Nanobody variants against a DUF3846 domain-containing protein

The target is a DUF3846 domain-containing protein from Mammaliicoccus sciuri.

Target sequence: MTQVILYDNKTRTFSQVIIPQRDVPYEFMCELLNCEMIELVSLTNDIDIFVDENGLLKEFTDINVLQDLKTGFQHQMTGKMLFVTADEEDGSTVGLSDEQVKYIIDNVVIKTVPAHLFL

Starting nanobody sequence: QWQLVESGGGLVQAGGSLRLSCTASGFTVSLYYMGWYRQTAGNEREWVAGIFPLGRAFYADSVKGRFTISRDNAKNTVYLQMNSLKPEDTAVYYCTAERESYLRRGDIYWGQGTPVTVSS

Predicted structure:
């Protein structure tokens, strides 16, 4: 059983997605993110975030501002955000540990704001 | 027991300045997206400004360049410096706190409000 966390910028909510296998397939990630190509943004503590690779090239009305309060990392992304990790031995995309989920709960703040505020 | 207490409102002439304060108890302001809203009689509350935990601030178009949000973590207090005030800035100003996380829905906590009147 593999758990990943999805942030939906339209509802401004997180959800847990359970996958009945160890690896998170690329095609499944594209389906969750509603896009054809994804890109990776690394957070700390071996946590990775996938987003739409072409999100900034598409029309968007809001932007997600992410801050990691432990490390000071800040990033801006459009669209949905998928939180995962990589297997240490083979590098495949896999689900988060309980410790990584707790890290996100305790240290990661996301606020979706209207895009025009960035002008 | 979470509280937000605003102060610093009052009557001021157009072109004047006021500094609003919002002191929090029961939680640490630097862990939350802190903000200010305002409301005139018979209207919906309007977002004015917000500051992220790591210090990035955003402003409504109507107040950009005139208002500044800031934070003093030692006093657990957020400020709104309001300069070049206009009669249309007349409202009750509310301090807010919110945090979106996996197990914490995006509830907004509100203060009681502090009235500001800008006379022409």

All structures and binding effects described here are computed, not measured.

The starting nanobody is the first template, and numbering runs sequentially along each chain. R56L replaces a CDR2 arginine that hydrogen-bonds to target Q76 and rests against target F118. The variant comes out ahead in the prediction and becomes the template. L56 meets target V65 instead, while binder L54 loses contact with target Q74. A compact nonpolar side chain probably suits the surface around V65 better than a long charged one.

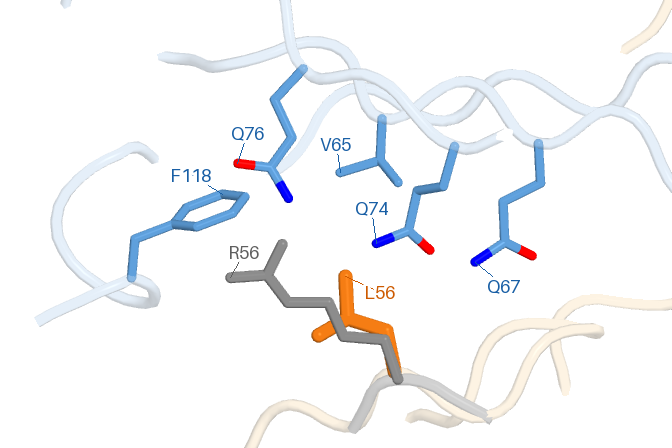
R56L is shown beside target V65, Q76 and F118, with the old side chain gray, the new one orange and target residues blue. Here and below, any dashes link polar atoms that lie close in one sampled model; a bond that most other predictions lack is treated as absent in the text.

L56D puts a carboxylate in place of that leucine, next to target V65. The predicted loss is large. No reliable pose emerges, so the reason can only be inferred: a charged group would be costly to strip of water against a valine.

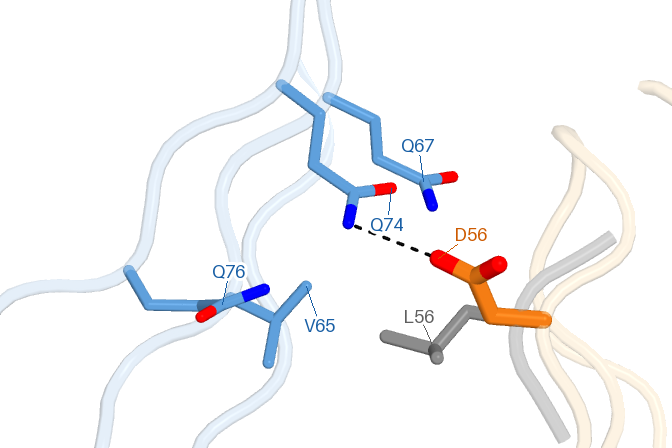
L56D is shown with target V65, Q67, Q74 and Q76.

In CDR1, Y33E exchanges a tyrosine lying against target K111 for glutamate. Predicted affinity is much lower, and the nanobody cannot be placed with confidence. An opposite charge is apparently no substitute for a ring that can cover the lysine's hydrocarbon stem.

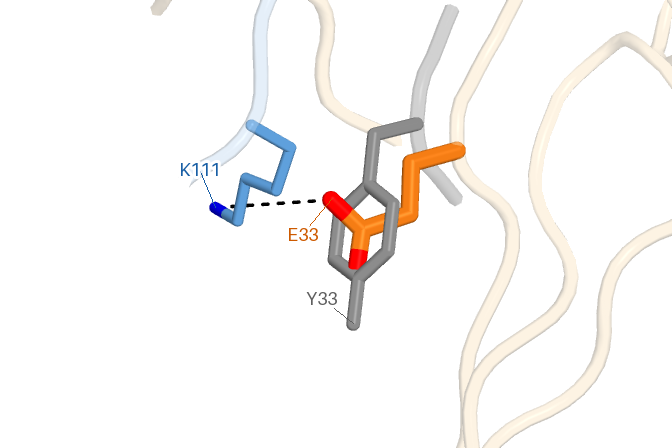
Y33E appears next to target K111.

Y102I alters a CDR3 tyrosine that touches target I5, F14, Q16, V101 and I105. The result is a large predicted gain, and the edit joins R56L in the template. I102 keeps target I5 and F14 and reaches F83 and I104, while binder L103 picks up target I5 and binder F52 picks up target V109. The smaller, wholly nonpolar side chain seems to settle more deeply into this hydrophobic patch.

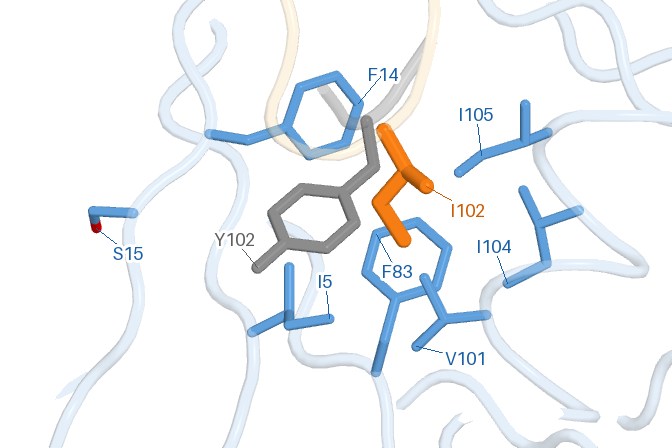
Y102I is drawn among target I5, F14, F83, V101, I104 and I105.

F52W enlarges the CDR2 ring that sits against target V65, Q67, V109, K111 and V113. This variant falls far behind the template in the prediction. W52 loses V113 but retains the other partners. That small change hardly explains so large an effect, though the bulkier indole may fit poorly in a space that suits phenylalanine.

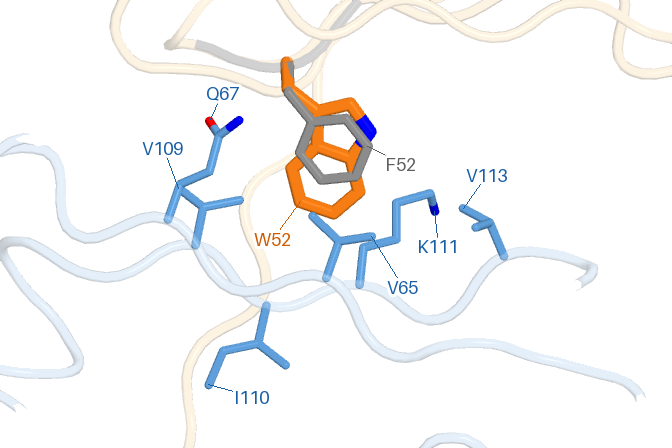
F52W is shown with target V65, Q67, V109, K111 and V113.

L103V shortens a CDR3 leucine in contact with target I5, F14 and Q16. The edit is computed to be unfavorable. V103 touches target I105 instead, and binder L31 and F52 lose target L69 and V109, respectively. Valine may lack the reach to fill the same space, with effects that spread to the other loops.

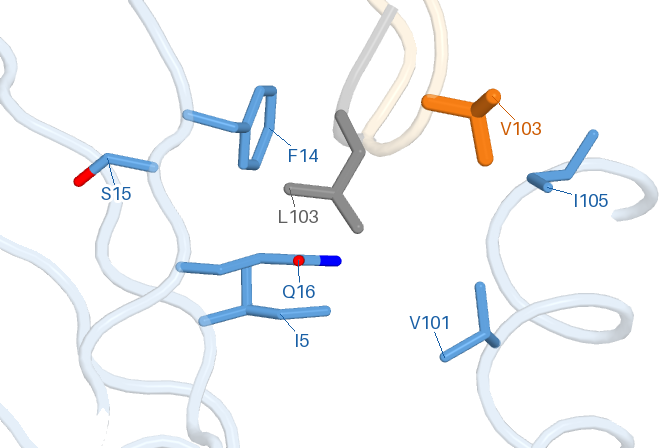
L103V appears with target I5, F14, Q16 and I105.

R99E reverses the charge of a CDR3 arginine that hydrogen-bonds to the backbone of target I105 and D106 and leans on V109. Predicted affinity is lower. E99 finds no lasting partner, and binder F52, F58 and L103 also give up some packing. The likely cause is that glutamate's side chain cannot donate hydrogen bonds to the carbonyls at the end of the target helix.

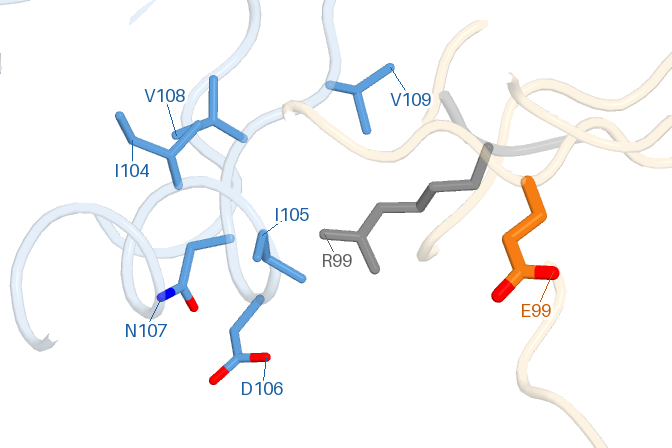
R99E is shown beside the target segment from I104 to V109.

V29F enlarges a CDR1 residue that has no persistent contact with the target. It brings a predicted gain and is carried into the template alongside R56L/Y102I. F29 also stays off the target. Elsewhere, binder L103 gains target I105 and binder R105 gains target T13, while binder F52, F58 and R99 lose target V109, V113 and D106, respectively. These mixed shifts do not explain the gain, although the ring might support the loop from within the nanobody.

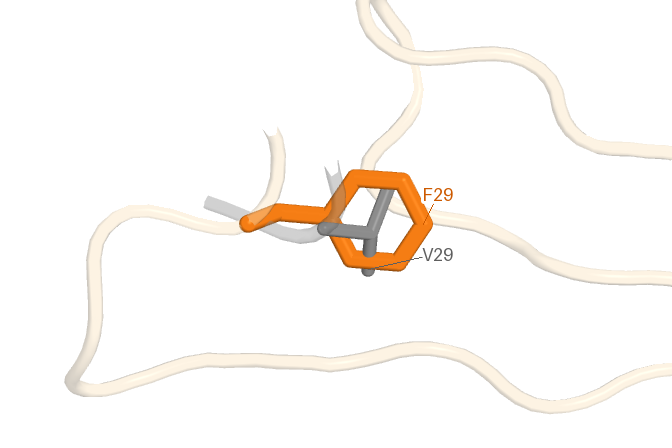
V29F is shown with the old binder laid onto the new pose and no target residue near enough to draw.

Y33Q offers target K111 a neutral amide in place of the tyrosine ring. The variant comes out far behind in the prediction. Q33 still touches K111, and CDR2 adds some packing, but binder L103 and R105 part from target I105 and T13. Together with Y33E, this suggests that the broad aromatic face matters more than simply reaching the lysine.

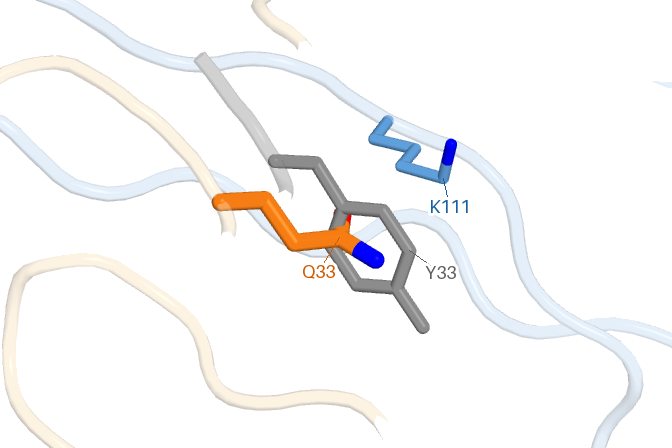
Y33Q is drawn alongside target K111.

L31R replaces a CDR1 leucine that rests on target L69. A predicted loss follows. R31 keeps L69 and adds contact with target D106, including a hydrogen bond to its backbone. Binder F58 regains target V113, while binder R105 loses target T13. The added bond may not repay the cost of holding a charge beside a hydrophobic residue.

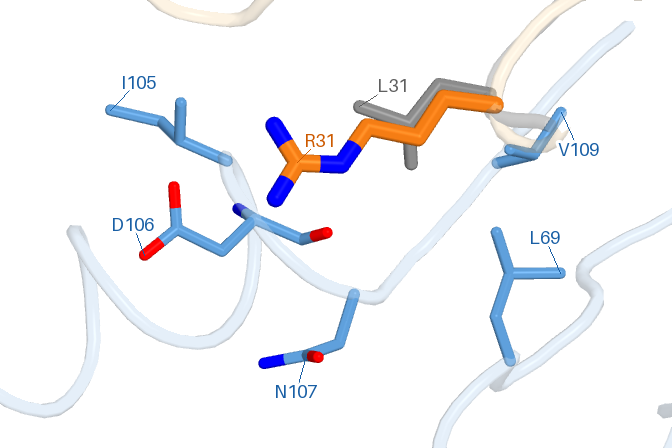
L31R appears with target L69, D106, N107 and V109.

P53H changes the CDR2 proline nestled against target L69 and V109. It is computed to be strongly unfavorable, and no dependable bound arrangement is found. Proline plausibly both shapes the loop and fits a small nonpolar space where a larger, more polar histidine would be crowded.

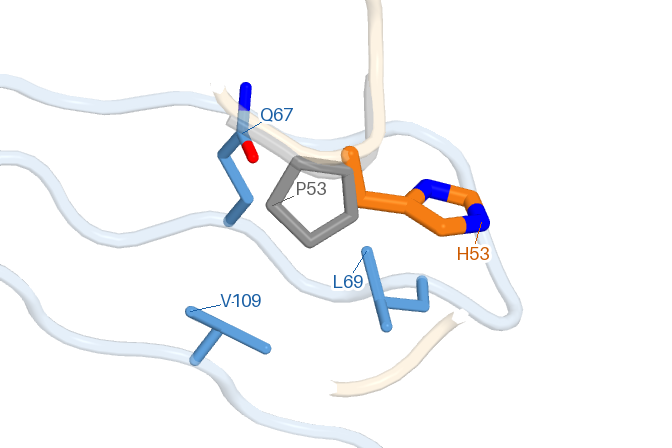
P53H is shown with target Q67, L69 and V109.

L54N edits the neighboring leucine, which forms a backbone hydrogen bond with target Q67 and lies against target Q67, L69 and G72. Predicted affinity is far lower. N54 keeps the backbone bond and adds hydrogen bonds to target Q67 and Q74, but leaves L69 and G72. Binder L31 and L56 also lose target L69 and V65. Polar bonds, which must compete with water, seem a poor trade for this hydrophobic packing.

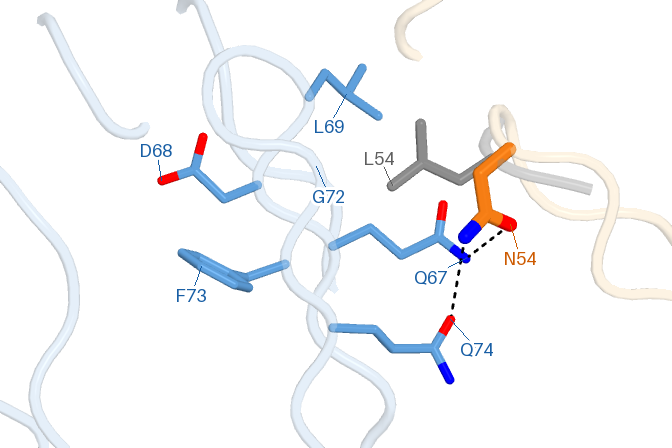
L54N is drawn with target Q67, L69, G72 and Q74.

R99T shortens the CDR3 arginine, which in the current template hydrogen-bonds to the backbone of target I105 and V108. The variant comes out behind in the prediction. T99 only grazes target V109 and I110, and binder R105 loses target T13. Binder E100 gains a backbone hydrogen bond with target I110 and a salt bridge with target K111, yet these apparently do not replace arginine's long reach to the target backbone.

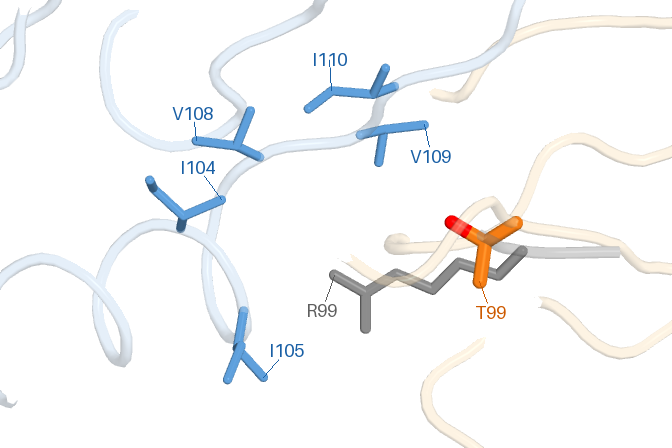
R99T appears beside target I105, V108, V109 and I110.

R105K swaps one basic residue for another where CDR3 touches target T13. Predicted affinity is essentially unchanged, and the template keeps arginine. K105 makes the same contact, suggesting that the guanidinium group has no special role here.

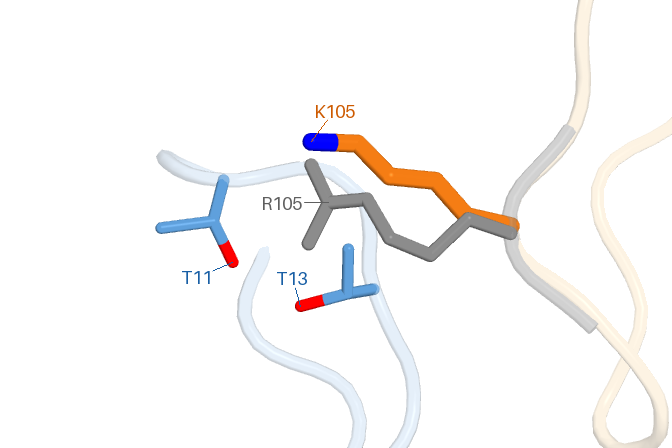
R105K is shown near target T11 and T13.

L31I moves the branch point of the CDR1 side chain that meets target L69. The edit is computed to be unfavorable. I31 still meets L69, and binder F52 and F58 gain target V109 and V113, but binder R105 loses target T13, as it does with L31R. The contacts give no clear cause, though leucine's shape may suit the loop better.

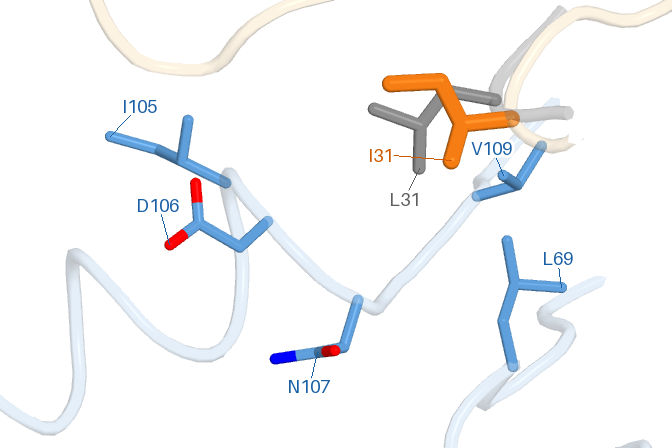
L31I is drawn with target L69, I105, D106 and V109.

Y33R places arginine where the tyrosine ring covers target K111. The predicted loss is large, with no trustworthy pose to inspect. Repulsion between like charges may contribute, but acidic, neutral and basic replacements all fare badly, which points to the missing ring as the shared cause.

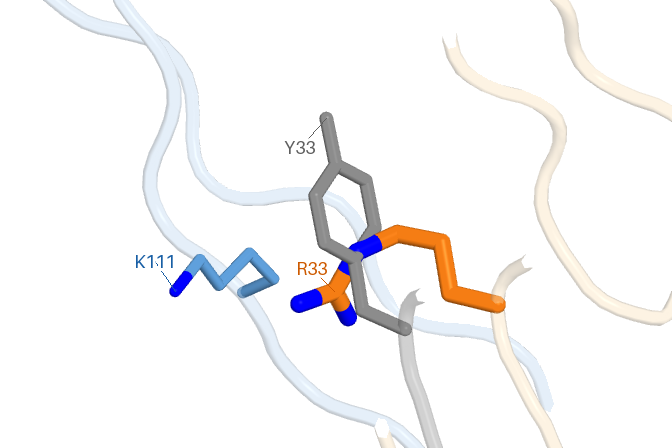
Y33R is shown beside target K111.

L54I substitutes an isomer for the CDR2 leucine that contacts target Q67, L69 and G72. Predicted affinity is lower than the template's. I54 preserves the backbone hydrogen bond and the contacts with Q67 and G72 but misses L69, while binder F58 gains target V113. Both replacements at position 54 lose L69, and isoleucine probably costs less than asparagine because it remains nonpolar.

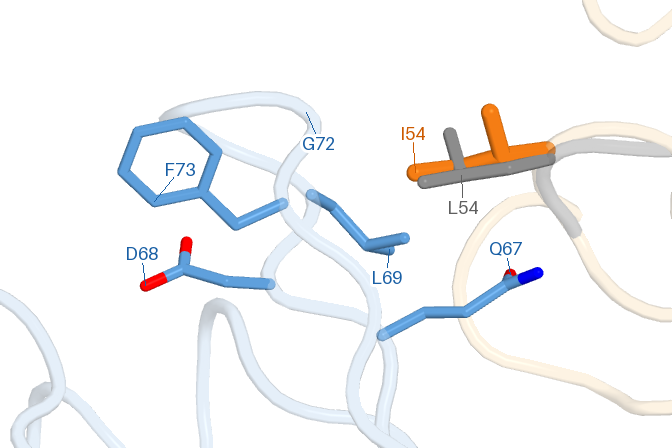
L54I appears with target Q67, L69, G72 and F73.

The best design overall is V29F/R56L/Y102I, which comes out far ahead of the starting nanobody in the prediction and has a confidently modelled interface.

Final nanobody sequence: QWQLVESGGGLVQAGGSLRLSCTASGFTFSLYYMGWYRQTAGNEREWVAGIFPLGLAFYADSVKGRFTISRDNAKNTVYLQMNSLKPEDTAVYYCTAERESILRRGDIYWGQGTPVTVSS

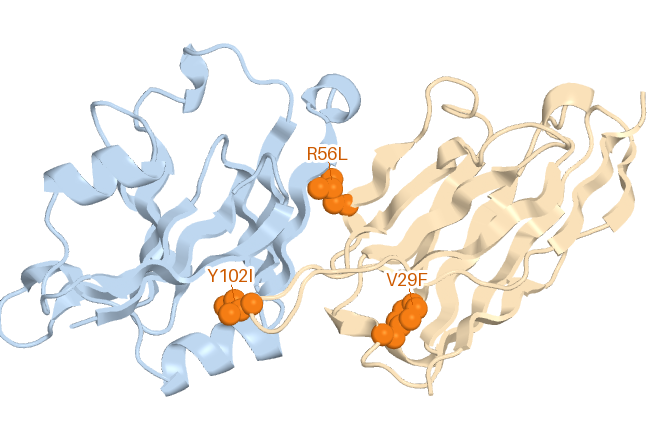
The final complex is shown with the target pale blue, the binder pale orange and the side chains changed by V29F/R56L/Y102I as orange spheres.

Against this target, the predictions favor closely fitted nonpolar side chains on two patches. On one, binder I102 meets target I5, F14, I104 and I105, with isoleucine strongly preferred to tyrosine, and leucine preferred to valine at neighboring position 103. On the other, binder F52, P53, L54 and L56, joined by L31, cover the surface around target V65, Q67, L69 and V109. Binder W47 and F58 add packing around target L117 and F118, though no variant tests them.

Around these patches, the predictions favor tyrosine at binder position 33 against target K111, arginine at 99 to bond with the target backbone, and phenylalanine at 29, probably for an indirect reason. Position 105 accepts lysine or arginine. The changes to avoid are charged or polar replacements for the leucines at 31, 54 and 56, extra bulk at 52 or 53, loss of the ring at 33, and even isoleucine at 31 or 54. Added hydrogen bonds bring no predicted benefit in these variants when they come at the expense of existing contacts.